# Substitutions in a minibinder against Stackebrandtia GPP34

The target, Golgi phosphoprotein 3 GPP34 from Stackebrandtia: MLLADECWLVAHDDTTGASLLPPRLAGLAAAAGLLCEMVYNKRLAINGNQPTLRDRTPSPDLLQHTIADHIARETHTIDTWLRFFARTAEDDIASRLLRHGIVDEQHTRNLLGRKRRRFVPKVSTDAAWPGARIAKRLAQARPVDAVDQILIAWIDATGLTPHVLWDDPGHVGTRYLRHVITHLPGEYRTIMDNTRHLVGQIIMTHQT

The starting design, a 73-residue minibinder: NRRDRRLARRALRALERGDDEGFRRASAYLARKYGLDTEELREAVARVGIDNLDPDSSAYVDYWRLRRRAARS

Here is the predicted structure of the unmutated complex.
């Protein structure tokens, strides 16, 4: 399972597939997950505040190939790429999960009668695994691998912490989360800093 | 204590399989002894199970997600 796939599973209800984030935040969270995946799979590097191609060989994954094509054609900041990818990232990851047999597609209608695609996990236990894994490992305060460190930083930056650490006696998991993030490598830190900035902007424009 | 643990483990295995009748059968004594309703008993059995579960097991993950769902409602 790819890194952004696990991000998507953490951000959606393990039974209904409903997003745990408001729509604009869900798109941004998905985009941040994809950029982290591209760095982790050594397809991109982050130089200053710009992504660059590290590996120009074709990816076996169609979504990674599409992202690499965009990055190859134009030069933009991480902020700009996050906004661009946020428009489609959530559905692109869900389509990849569908092709891998992790979710089923449903067609529903909203109150205006417009068709909407919803992606429902086939096996709720498998969909819950990334969130449950992170919660347990934070509660145990044991050393985590690179994937879990990135996921923990992503959970923090996107505002998903209450959904993962909903049961956190003594704030043990929360304190360890801060420790794990302190040691985050700079490329991922740049992605998360830009993500946090955009999350803050979205929240400020949606206050009611 | 030993009987209670045996019956709790049997009830947990029934929950893991989705066997509602097996759960009710294994847990009937515990429900009467402790004055618990069905949801309280499911939670109590799950807590006993979590202390003995492998943290990477599907049973732990099911316990975690069902507890989270209950907390959200």
């Amino acid at each position: 399972m790819l890194l952004a796939d696990e991000c998507w599973l953490v951000a959606h209800d393990d039974t209904t597939g409903a997003s745990l984030l408001p729509p604009r935040l869900a798109g941004l969270a998905a985009a941040a997950g994809l950029l982290c995946e591209m760095v982790y799979n050594k397809r991109l590097a982050i130089n200053g505040n710009q992504p660059t191609l590290r590996d120009r060989t074709p990816s076996p994954d169609l979504l990674q190939h599409t992202i690499a094509d965009h990055i190859a054609r134009e030069t933009h900041t991480i902020d700009t790429w996050l906004r661009f990818f946020a428009r489609t990232a959530e559905d692109d990851i869900a389509s990849r999960l569908l092709r891998h047999g992790i979710v089923d597609e449903q067609h529903t209608r909203n109150l205006l009668g417009r068709k909407r695609r919803r992606f429902v996990p086939k096996v709720s236990t498998d969909a819950a695994w990334p969130g449950a894994r992170i919660a347990k490992r934070l509660a145990q305060a044991r050393p985590v691998d690179a994937v879990d460190q990135i996921l923990i930083a992503w959970i923090d930056a996107t505002g998903l912490t209450p959904h993962v650490l909903w049961d956190d006696p003594g704030h043990v998991g929360t304190r360890y989360l801060r420790h794990v993030i302190t040691h985050l490598p700079g490329e991922y830190r740049t992605i998360m800093d830009n993500t946090r900035h955009l999350v803050g902007q979205i929240i400020m424009t949606h206050q009611t | 204590n030993r009987r209670d643990r045996r019956l709790a483990r049997r009830a947990l295995r029934a929950l893991e399989r989705g066997d509602d009748e097996g759960f009710r059968r294994a847990s009937a004594y515990l429900a009467r002894k402790y004055g618990l309703d069905t949801e309280e008993l499911r939670e109590a059995v799950a807590r006993v199970g979590i202390d003995n579960l492998d943290p990477d097991s599907s049973a732990y993950v099911d316990y975690w997600r069902l507890r989270r769902r209950a907390a959200r409602s």

The target site combines helical residues (S124, T125, A128, W129, G131, A132, A135, K136, R137, Q140, V164) with loop residues (D13, D14, T15, W166, D167). All structures and binding changes here are computed, and none has been checked by measurement.

Each trial alters the template, meaning the best design so far. The first template is the starting design, which has no reliable modelled position on the target.

## A28R

With A28R, is binding to the target tightened or loosened? Seemingly neither, in the prediction. A long, charged side chain replaces a methyl group in the binder's second helix, but the binder still finds no definite placement. The template stays.

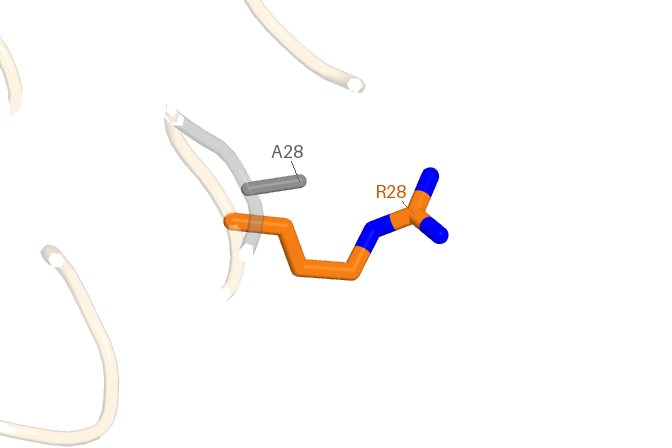
A28R, with the old binder laid onto the new pose, the old side chain gray and the new one orange; target residues, blue in these close-ups, are too distant to appear. Throughout, dashed lines are the polar contacts of just the one model drawn; some don't hold up in repeat predictions, and the text doesn't count them.

## V48S

Tighter or looser binding after V48S? Neither, really, as computed. The small, polar serine in the binder's third helix makes no consistent contact with the target, and the substitution is dropped.

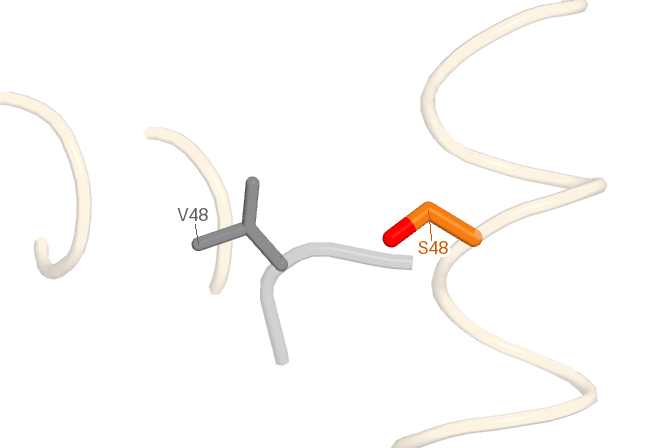
V48S, with the old binder laid onto the new pose and no target residue near enough to draw.

## S73A

If the S73A variant were made, would it lose grip on the target? No, its predicted grip would tighten greatly. The binder now has a defined placement, mainly through its fourth helix, yet A73, its last residue, has no lasting contact with the target. Alanine may favor helical structure at the end of the chain, but the contacts do not explain the gain. This variant becomes the template.

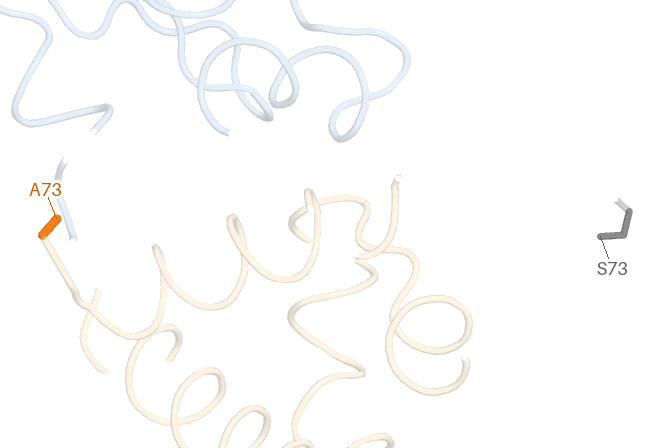
S73A, with the old binder laid onto the new pose and no target residue within drawing range.

## Y34A/W64F

Does Y34A/W64F tighten or loosen binding? It loosens it greatly, by the look of the model, and the binder's placement becomes uncertain. In the template, Y34 on the second helix rests against target T15, and its backbone hydrogen-bonds to target S124. W64, on the fourth helix, covers the target's G131, A132, A135 and W166.

Glycine and alanine leave room for a broad ring, which phenylalanine probably fills less well. Alanine at 34 also removes a ring, so either substitution could be responsible. Neither is kept.

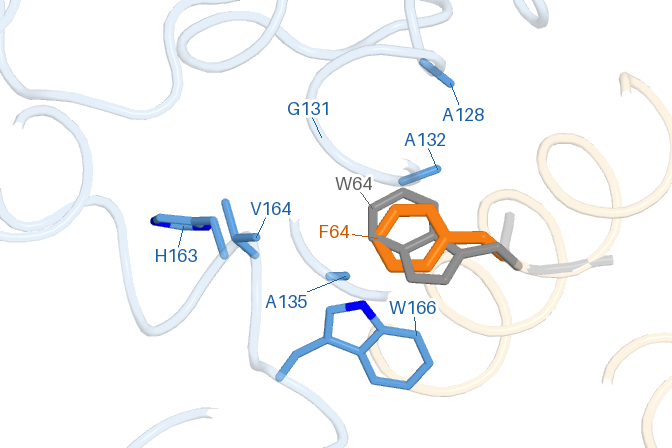
W64F beside target A128, G131, A132, A135 and W166.

## D62L

Tighter or looser after D62L? Much looser, the prediction says. D62, on the binder's fourth helix, both touches target T125 and hydrogen-bonds to it. Leucine keeps the contact but cannot make that bond, a likely cost next to a threonine hydroxyl. The backbone hydrogen bond of binder Y34 also moves from target S124 to T15. The template keeps D62.

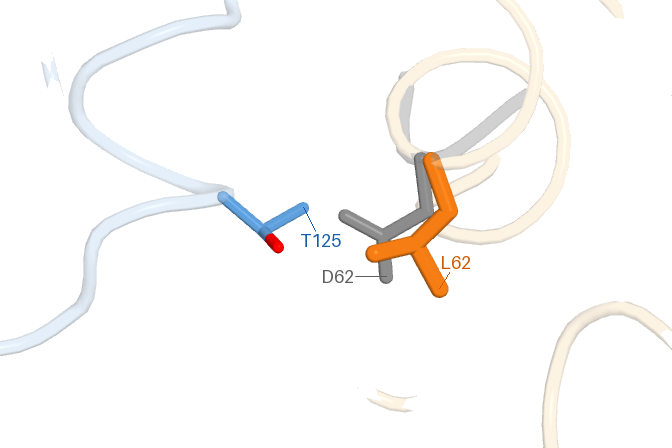
D62L next to target T125.

## R67L

Would an R67L variant lose grip on the target? Yes, its modelled grip would loosen sharply. R67, also on the fourth helix, lies against target W166 and forms a salt bridge with target D167. Leucine still reaches the tryptophan but has no charge for the aspartate.

Other contacts shift too. Binder W64, R68 and R72 gain contacts with target V164, H163 and D13, respectively, while binder Y34 loses T15 and S124, and binder R65 loses its hydrogen bond to S124. The salt bridge may therefore help position the whole binder. R67 stays.

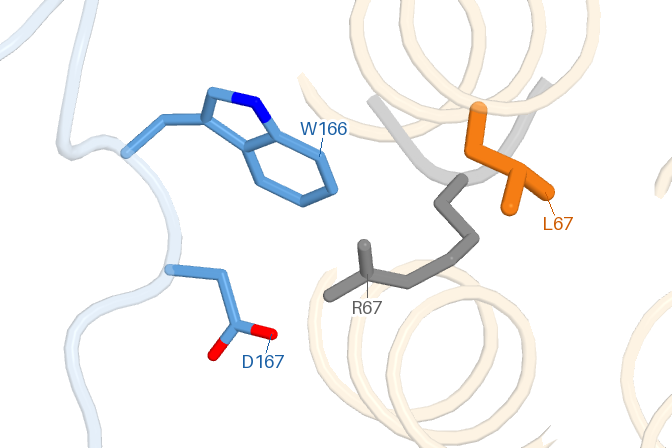
R67L with target W166 and D167.

## Y34Q/R65V

With Y34Q/R65V, is binding tightened or loosened? Greatly loosened, going by the prediction, with no dependable placement left. Glutamine removes the ring that Y34 sets against target T15. R65, on the binder's fourth helix, forms a salt bridge with target D14, hydrogen-bonds to T15, S124 and T125, and touches A128. Valine is too short and nonpolar to reproduce that network, though this trial cannot separate the two losses. The template is unchanged.

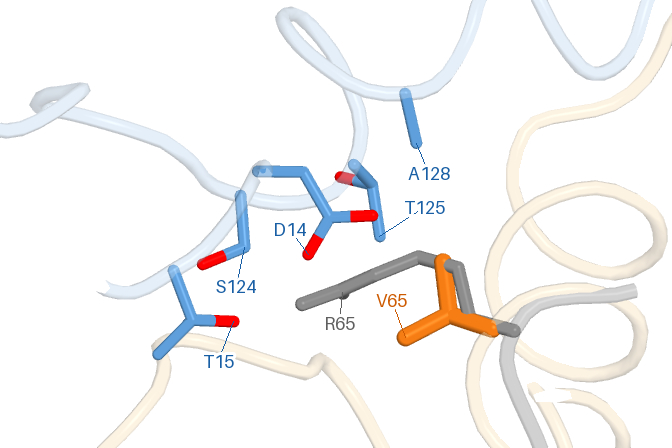
R65V among target D14, T15, S124, T125 and A128.

## S58P/R69I

Tighter or looser binding after S58P/R69I? Tighter, as modelled. Both positions are in the binder's fourth helix. P58 only grazes target T125, as serine did, while I69 gives up arginine's salt bridge with target D13 and makes no regular contact in its place.

The contacts do not account for the improvement. Proline may stiffen the start of the helix, but neither substitution is tested alone. Both join S73A in the new template.

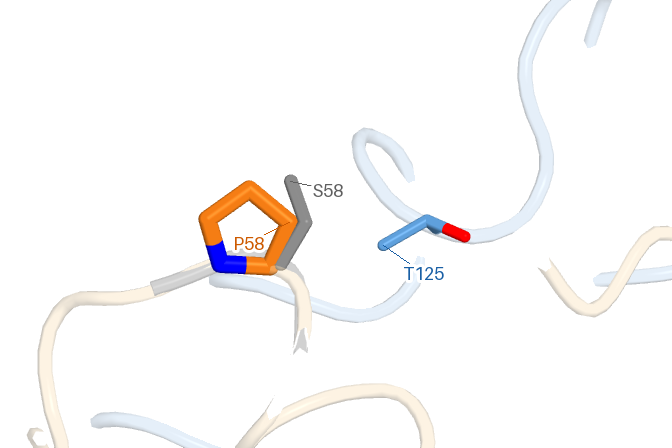
S58P near target T125.

## V61Y

If the V61Y variant were made, would it lose its hold? Yes, its computed hold would weaken greatly, and the model no longer settles on a placement. V61, on the binder's fourth helix, nestles among target T125, A128, W129 and A132. This largely nonpolar hollow suits a compact side chain, and tyrosine is probably too bulky. Valine is retained.

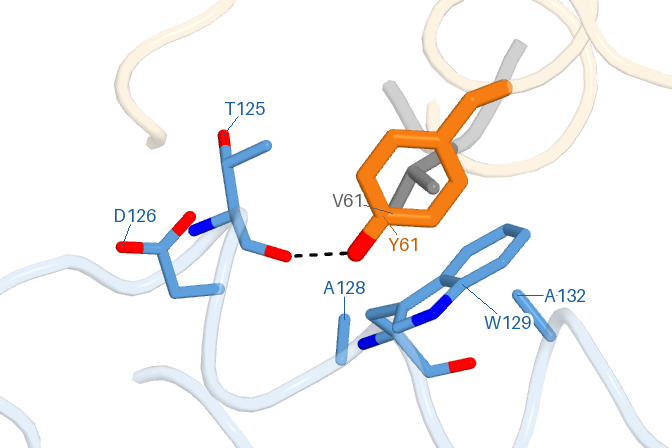
V61Y with target T125, D126, A128, W129 and A132.

## V61L/R67Y

Is binding tightened or loosened by V61L/R67Y? Loosened a great deal, it appears from the model, which cannot place the binder reliably. Leucine is longer than valine and may crowd the hollow beside target W129. Tyrosine at 67 could in principle lie against target W166, but it cannot form a salt bridge with D167. Both readings fit the earlier single substitutions, although the share of each is unknown. Neither is carried forward.

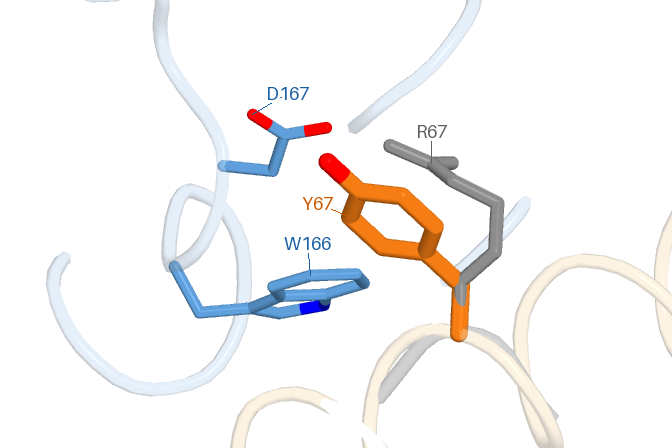
R67Y by target W166 and D167, with the variant laid onto the earlier design's pose.

## P58Y/D62H

Tighter or looser after P58Y/D62H? Looser, by prediction. Where proline only brushed target T125, Y58 lies against both T125 and D126 and hydrogen-bonds to D126. H62 still touches T125 but lacks aspartate's hydrogen bond. The added contacts apparently fail to repay the loss of that bond, of the proline, or of both. The template stands.

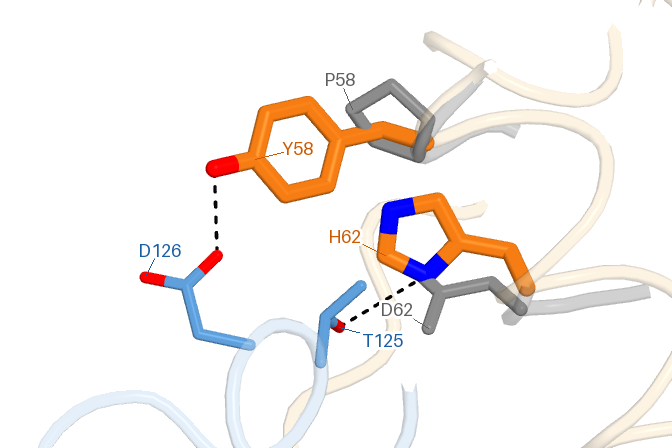
P58Y and D62H alongside target T125 and D126.

## D62N/R68F

Would the D62N/R68F variant lose grip on the target? Yes, its grip is expected to loosen severely, and its placement is unresolved. Asparagine resembles D62 in shape but offers target T125 a neutral, usually weaker hydrogen-bond acceptor. R68, on the binder's fourth helix, forms a salt bridge with target D14 and leans on W166, and phenylalanine could supply only the second of these. Either lost charge may matter, and both substitutions are set aside.

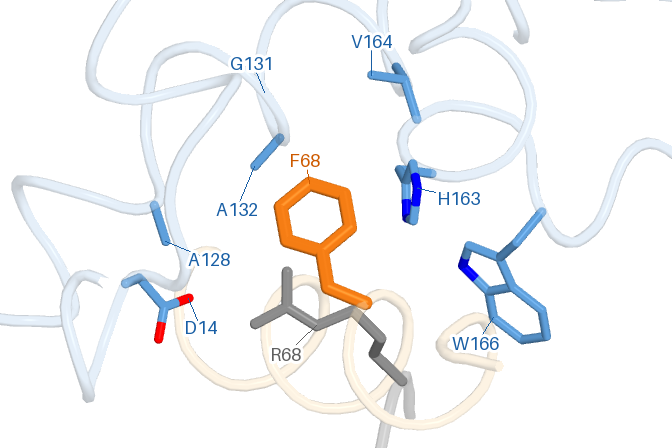
R68F with target residues including D14, H163, V164 and W166.

## D62L with P58 and I69 present

With D62L on the current template, is binding tightened or loosened? Loosened, by the look of the prediction, though less steeply than before. Leucine again touches target T125 without hydrogen-bonding to it. The same result in two backgrounds suggests that contact alone is not enough here. D62 remains.

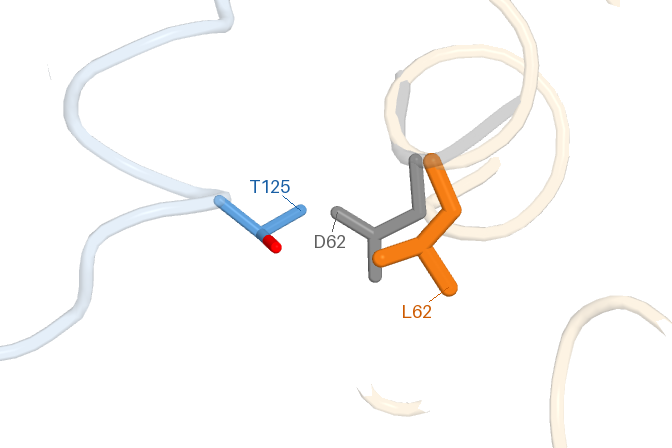
D62L beside target T125.

## Y34T/R65T

Tighter or looser binding after Y34T/R65T? Far looser, as computed, with no trustworthy placement. Threonine at 34 offers target T15 much less surface than tyrosine does. At 65 it can form hydrogen bonds, but it lacks the charge for target D14 and probably the reach to link T15 and S124, as R65 does in this template. The two effects cannot be told apart, and the template is kept.

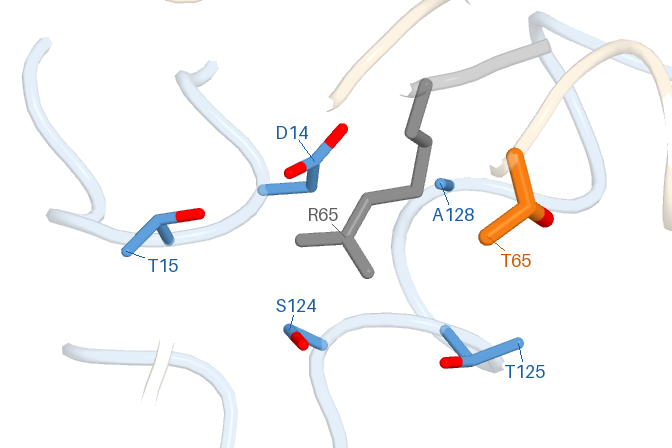
R65T amid target D14, T15, S124, T125 and A128, with the variant laid onto the earlier design's pose.

## R65Q

If the R65Q variant were made, would it lose grip on the target? Yes, its predicted grip would loosen drastically, and the binder again has no settled position. Glutamine is polar and fairly long, yet it cannot replace the salt bridge to target D14 and may fall short of T15 and S124. Since Y34 is untouched, losing R65 is enough on its own to undo the modelled interface. The substitution is not kept.

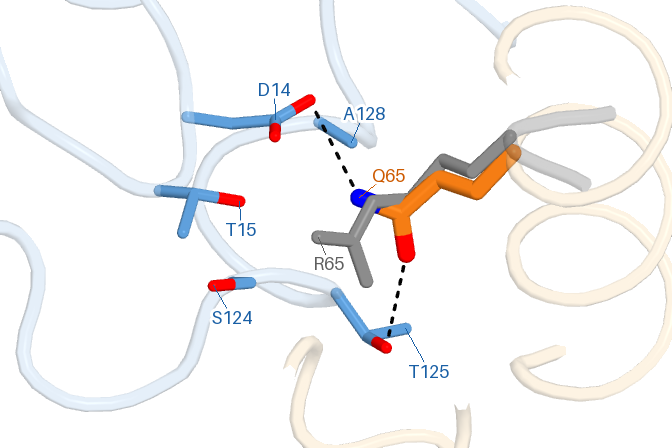
R65Q with target D14, T15, S124, T125 and A128.

## What the target wants from a binder

The best design carries S58P/R69I/S73A and is predicted to bind far better than the start, with a confidently modelled interface.

Its sequence: NRRDRRLARRALRALERGDDEGFRRASAYLARKYGLDTEELREAVARVGIDNLDPDSPAYVDYWRLRRIAARA

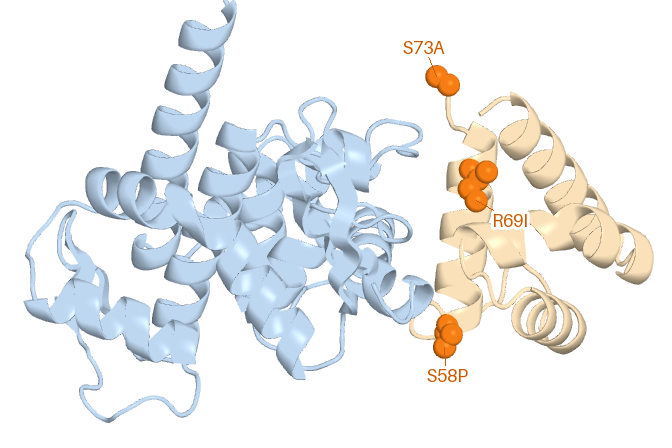
The whole final complex, with the target pale blue, the binder pale orange and side chains that differ from the start as orange spheres.

The predictions favor a binder whose fourth helix brings arginines to the target's acidic loops. Binder R65 pairs with target D14 and hydrogen-bonds to T15 and S124, while binder R67 pairs with D167 and lies against W166. Single substitutions support both. Binder R68 also meets D14 and W166, but is changed only as part of a pair.

Against the target's helical face, the predictions favor a compact nonpolar residue at binder position 61 and aspartate at 62 to bond with target T125. Large aromatics at binder positions 64 and 34 appear to suit the target's G131/A132/A135 patch and T15, respectively, though neither is tested alone. Untested contacts complete the interface: binder G35 with target S124, P55 and Y60 with K136, D56 with W129 and R137, A71 with W166, and R72 with D13.

The predictions also favor keeping binder A73 and the P58/I69 pair, although these scarcely meet the target. They weigh against extra bulk at 61, losing the hydrogen bond at 62, and neutral replacements for the arginines at 65 and 67.